# Substitutions in a minibinder against a rhodanese-like domain

An aspartate on a loop of the target, a rhodanese-like domain-containing protein from Flavobacteriales, faced two lysines and a tyrosine of the starting 64-residue minibinder. Beside that loop lay a helical surface of mixed nonpolar and basic residues. All structures and effects on binding described here were computed by a prediction model, not measured in a laboratory.

Target sequence: MQTISPTELKAVINNSDIQIIDVREPYEFEDNNIGGINIPLDEVLNSVDKIDTNKKVIFCCQSGKRSSAIIMTLERKFKLENLHSLQGGVTAFIES

Starting design: LEPLREAIQDTGEIIPFLKELKAAKRRKGKLTPEKAEDYDDMIELAQMKHAETIEALAVAIANQ

Predicted structure:
């Protein structure tokens, strides 16, 4: 499983070659976010068509645990590649 | 060896975290059978990864 640091993400966040997917609940995303689309954790496995495998896909949650769990599952069950977990989640990104 | 030890710690923390997320969803009345199955799939895969990584570390140590 690949990861991306907050510093690395800030360097590329405006590139059209990345897709950010926030797997938090809608109220968390509405309260604050770092962009992208919101697909709650327990809806991702039924929303695989929304994942753009032609891009560098970055999953984020509050701390990184939800994003790491979903990436492991997507890689094993759907053989998806180019998926990255944001180290420390939205919290680390905002505080960096 | 450090990447393997880090992976063991991460999966060891992810498993109880997912179980708590599932339980919280159930307490709020938001846990459909389909969502419960998705949580169980994620938990089971994290458990498999945890066991595989422990085994890989044991092999790596034996080869030192």
């Amino acid at each position: 499983m690949q990861t991306i640091s907050p510093t690395e993400l800030k360097a590329v966040i405006n590139n059209s070659d990345i897709q950010i997917i926030d797997v938090r609940e809608p109220y968390e995303f509405e309260d604050n976010n770092i962009g992208g689309i919101n697909i709650p954790l327990d809806e991702v496995l039924n929303s695989v068509d929304k994942i753009d495998t032609n891009k560098k896909v970055i999953f984020c949650c509050q701390s990184g645990k939800r994003s790491s769990a979903i990436i492991m599952t997507l890689e094993r069950k759907f053989k998806l590649e180019n998926l990255h977990s944001l180290q420390g989640g939205v919290t680390a990104f905002i505080e960096s | 060896l450090e990447p393997l030890r880090e992976a063991i710690q991460d999966t060891g923390e992810i498993i109880p975290f997912l179980k708590e997320l599932k339980a919280a969803k159930r307490r709020k009345g938001k846990l459909t059978p389909e969502k419960a199955e998705d949580y169980d799939d994620m938990i089971e895969l994290a458990q498999m990864k945890h066991a595989e990584t422990i085994e890989a570390l044991a092999v790596a140590i034996a080869n030192q």

The binder met the site with helices 1 and 2. Each variant was made from the running best, initially the starting design, and compared with it.

## E52R

Binder E52, on helix 2, had no steady target contact. Its substitution by arginine had essentially no predicted effect on binding. R52 lay near the like-charged target R76, apparently at little cost.

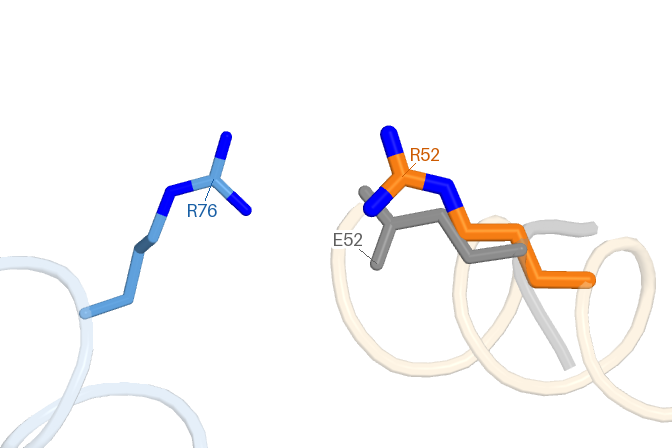
E52R with target R76, showing the old side chain in gray, the new one in orange and the target in blue. Throughout, dashed lines are the polar contacts of just the one model drawn; the discussion ignores those that don't recur across predictions.

## K35V

Binder K35, on helix 2, lay against target D42 and formed a salt bridge with it. Once K35V was made, the modelled interaction was undermined. Valine still touched D42, but the salt bridge was gone, and binder Y39 lost its hydrogen bond and packing with D42. Both losses probably contributed.

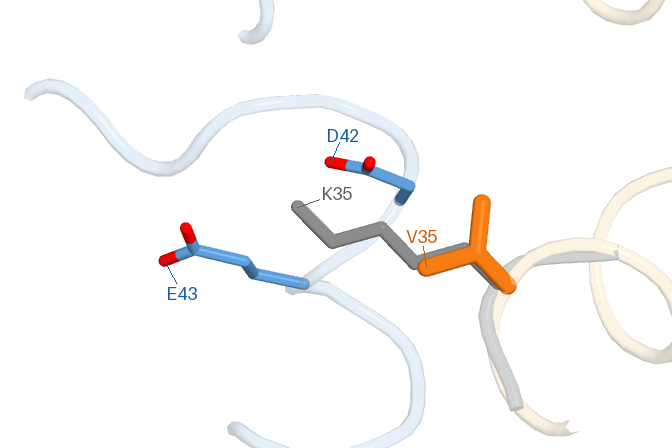
K35V with target D42 and E43.

## K35H

Histidine replaced the same lysine, the partner of target D42. Carrying K35H, the binder was predicted to interact far more weakly than the running best. It could not be placed reliably, so no new contacts could be assigned. Histidine, shorter and mostly neutral, may have been a poor match for the acidic loop.

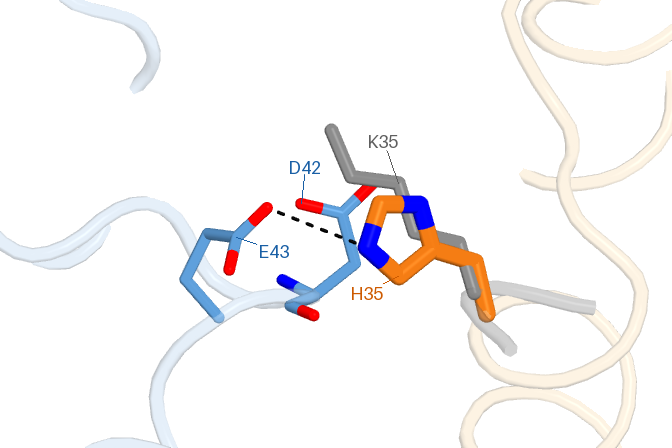
K35H beside target D42 and E43.

## K35T

Threonine was next substituted for the lysine paired with target D42. For this variant, predicted affinity fell sharply. The binding geometry was again uncertain. Together, the three substitutions suggested that this position needed lysine's reach, its positive charge or both.

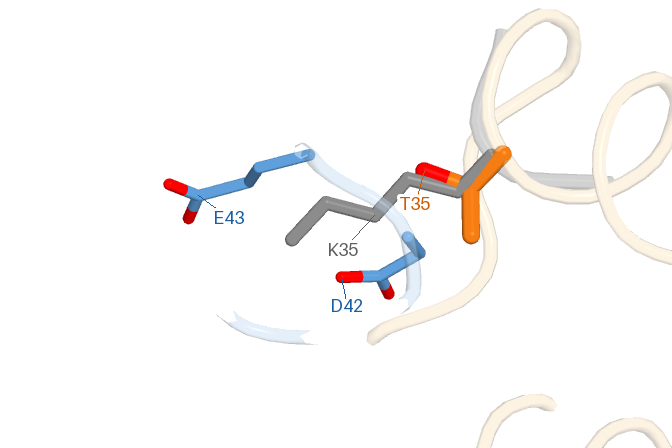
K35T alongside target D42 and E43.

## L18K

Binder L18, on helix 1, rested against target A69. L18K was computed to be highly unfavorable. No dependable arrangement of the complex emerged. A plausible cause was the cost of burying a charge where leucine had met a nonpolar surface.

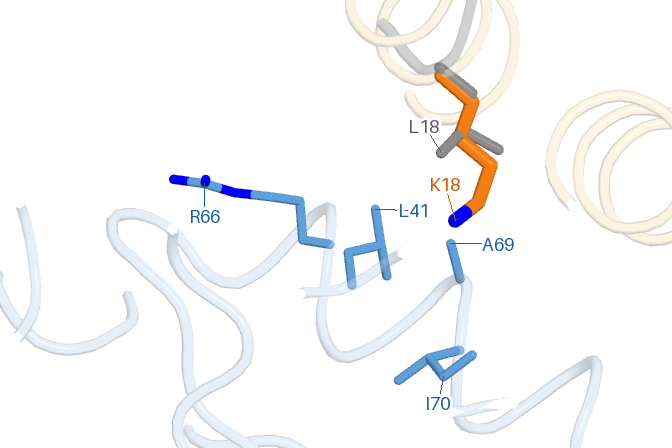
L18K, superimposed on the earlier design's pose, with target L41, R66, A69 and I70.

## D38M

Binder D38, on helix 2, contacted target L45. With D38M in place, the predicted interaction was preserved at about the level of the running best. Methionine touched target D42 and N46 as well as L45, so broader contact alone seemed to offer little here.

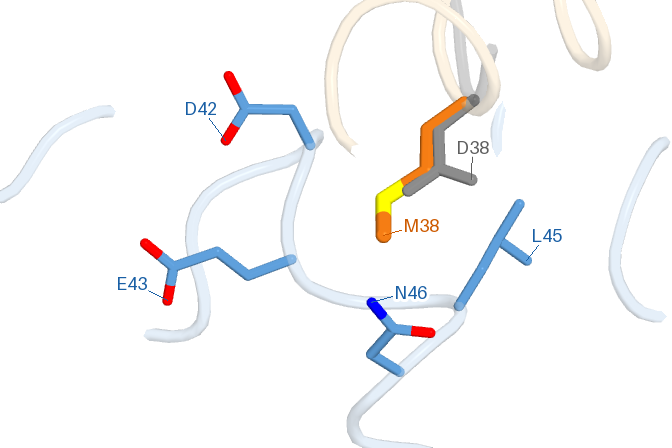
D38M with target D42, E43, L45 and N46.

## F17D

Binder F17, on helix 1, lay against target K65 and R66. Carrying F17D, the binder formed a modelled interaction that roughly matched that of the running best. Aspartate only grazed R66, while binder E13 gained a salt bridge to K65, which may have offset the lost aromatic packing.

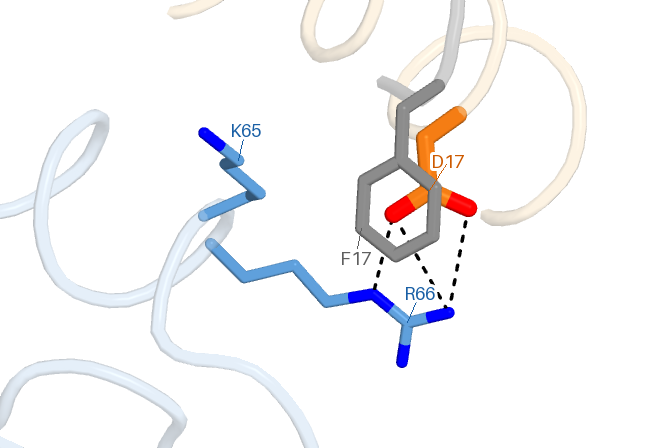
F17D with target K65 and R66.

## D38N

Asparagine replaced binder D38, which touched target L45 in the still unchanged starting design. Predicted affinity rose markedly, and this variant became the running best.

N38 kept the L45 contact and hydrogen-bonded to target N46 and the backbone of target D42. Elsewhere, binder E34 gained packing against N46, whereas binder I14 lost contact with target K65 and binder K35 lost its salt bridge to D42. Unlike a carboxylate, an amide can donate hydrogen bonds, and it brings no negative charge to an acidic loop. Because methionine had also removed the charge without benefit, the hydrogen bonds were the likelier explanation.

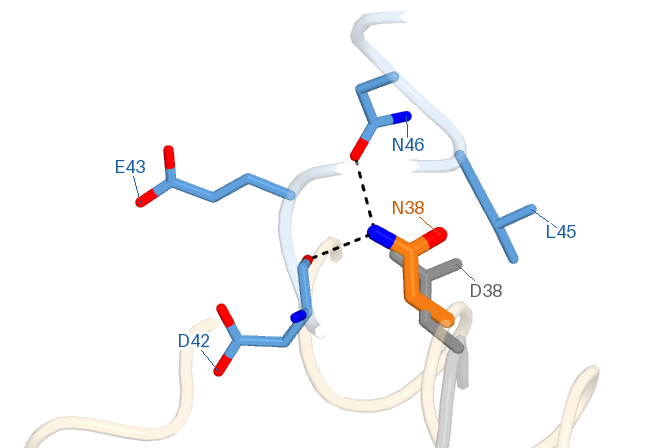
D38N with target D42, E43, L45 and N46.

## E34Q

Binder E34, on helix 2, touched target N46 and hydrogen-bonded to it. E34Q had no appreciable effect on predicted binding and was not kept. Glutamine retained the packing without the hydrogen bond, suggesting that this bond contributed little.

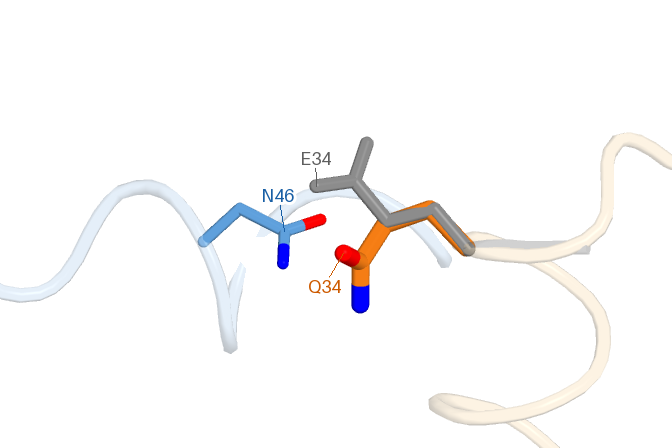
E34Q with target N46.

## A46V

Binder A46, on helix 2, scarcely reached target M72. Once A46V was made, the computed interaction was strengthened, and D38N+A46V became the running best. Valine packed against both A69 and M72 of the target, probably filling nonpolar space that alanine had left open.

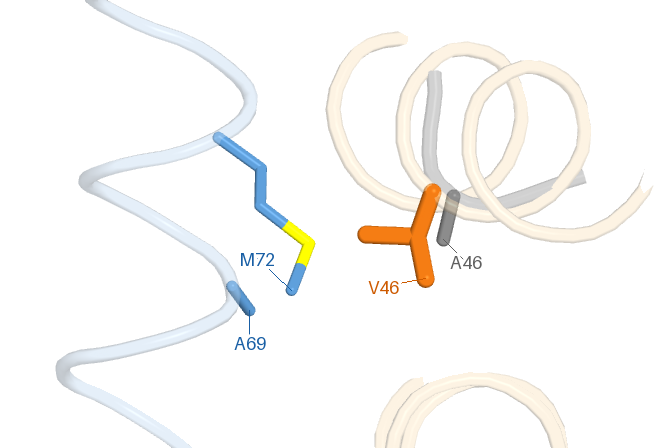
A46V with target A69 and M72.

## E34Q, repeated

Glutamine was tried again at binder E34, which still touched and hydrogen-bonded to target N46. The resulting binder was predicted to match the running best, and the substitution was set aside. As before, only the packing remained, consistent with a dispensable hydrogen bond.

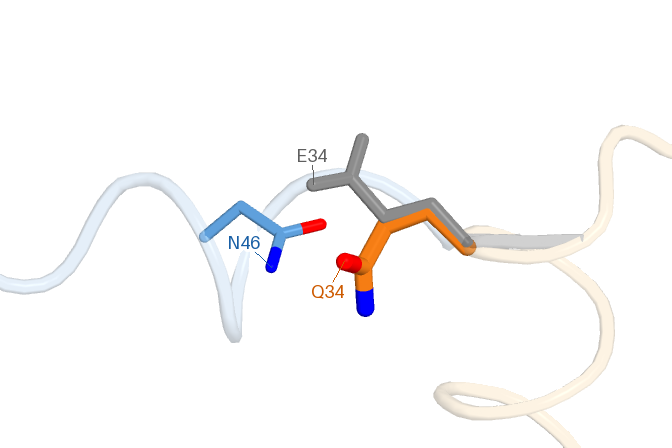
E34Q beside target N46.

## V46L

Leucine replaced binder V46, which contacted target A69 and M72. Expected affinity stayed level, so valine was retained. Leucine reached the same two residues, while binder M42 lost contact with target I70. The extra bulk may have merely redistributed the packing.

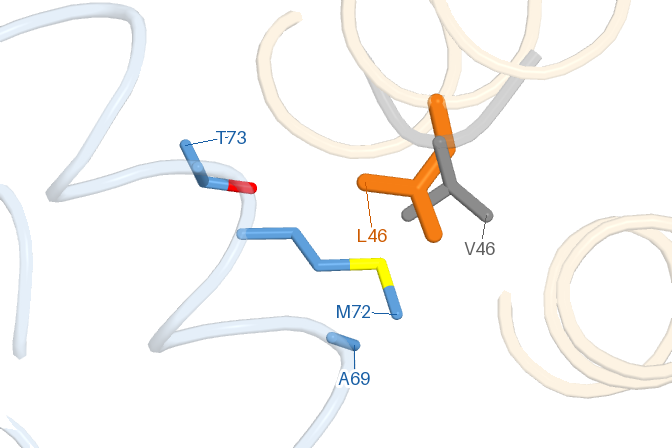
V46L with target A69, M72 and T73.

## L45A

Binder L45, on helix 2, leaned on target T73 and R76. L45A was predicted to be favorable and was carried forward with D38N+A46V. Alanine kept the T73 contact and no longer reached R76. The contacts alone did not explain the gain, although a smaller side chain might have let the helix settle more comfortably against the target.

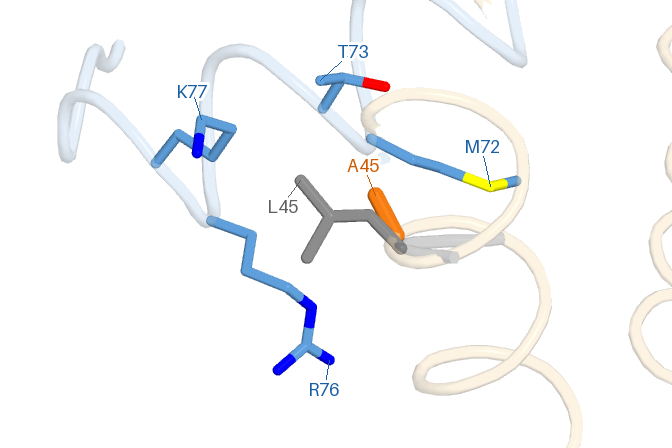
L45A with target M72, T73, R76 and K77.

## N38S

Binder N38 touched target L45 and hydrogen-bonded to target N46 and the D42 backbone. After N38S, the modelled interaction was preserved, and asparagine stayed in the running best. Serine lost the L45 and N46 contacts but lay against D42 and kept the backbone hydrogen bond. That bond, shared by asparagine and serine but absent with aspartate and methionine, was probably the important feature.

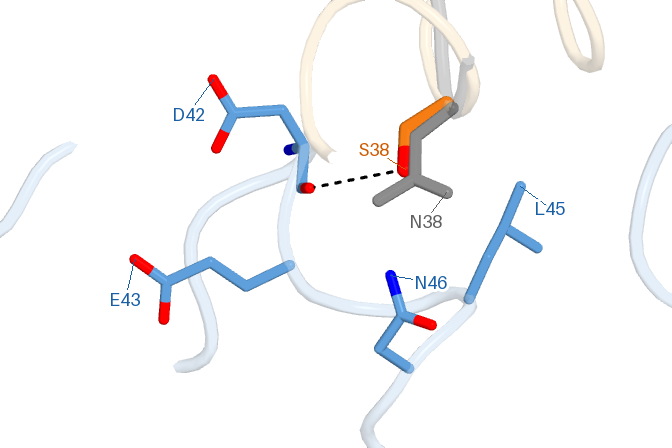
N38S with target D42, E43, L45 and N46.

## K25I

Binder K25, on helix 1, formed salt bridges with target E25 and D42. Carrying K25I, the binder had about the same predicted affinity as the running best, which was left unchanged. Isoleucine made no persistent target contact, and a salt bridge that binder K35 had by then formed with target E43 also disappeared. The contacts did not explain why these losses were tolerated, though salt bridges exposed to water often contribute little.

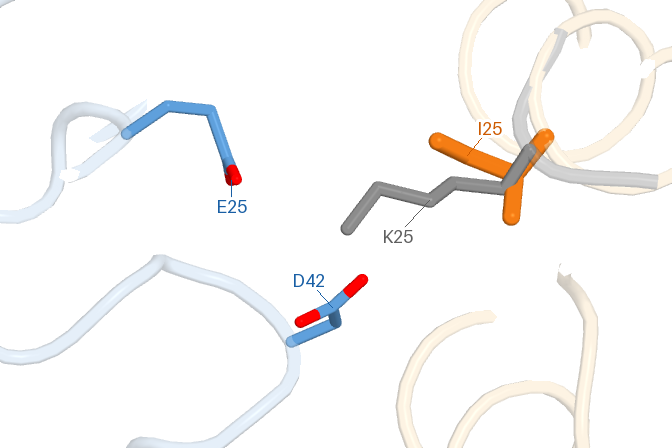
K25I with target E25 and D42.

## E52D

Binder E52 formed a salt bridge with target R76 in the running best. For the E52D variant, computed affinity stayed level, and glutamate was kept. Aspartate made the same bridge, suggesting that the flexible arginine could accommodate either length.

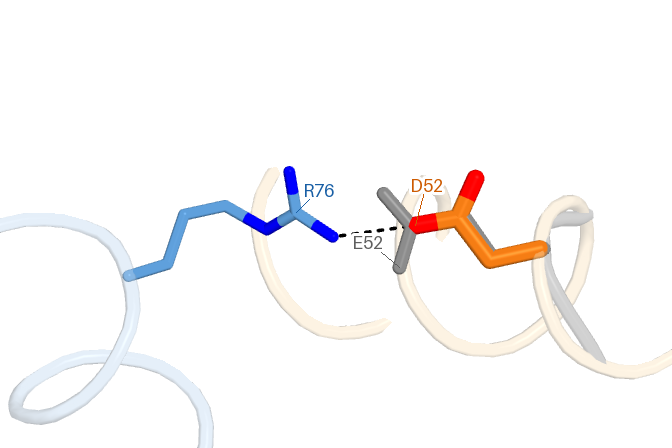
E52D with target R76.

## The final design and the target's preferences

The best design overall was D38N+L45A+A46V. It was predicted to bind far better than the starting design, and its interface was modelled with confidence.

Final sequence: LEPLREAIQDTGEIIPFLKELKAAKRRKGKLTPEKAENYDDMIEAVQMKHAETIEALAVAIANQ

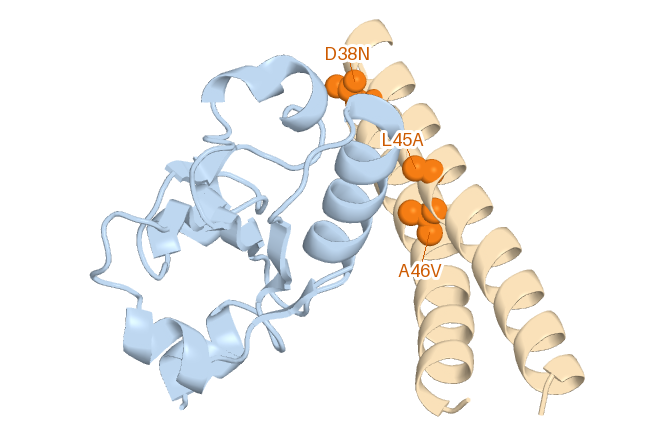
The whole final complex, with the target in pale blue, the binder in pale orange and side chains that differ from the start as orange spheres.

At the target's acidic loop, the predictions favored a small, neutral hydrogen-bonding residue at binder position 38, asparagine or serine, able to engage the backbone of target D42. They also favored lysine at position 35, near target D42 and E43. Binder Y39 added a hydrogen bond to D42 but was never varied.

Along the target's helical surface, the predictions favored nonpolar binder side chains of suitable size: leucine at 18 against target A69, valine or leucine at 46 against A69 and M72, and alanine rather than leucine at 45 against T73. Binder M42, also never varied, contacted target L41, I70 and T73. Binder positions 17, 25, 34 and 52 tolerated the substitutions tried without gaining from them.

The choices to avoid, according to the predictions, were lysine at binder position 18 and valine, histidine or threonine at 35, while aspartate or methionine at 38 forfeited the largest modelled gain.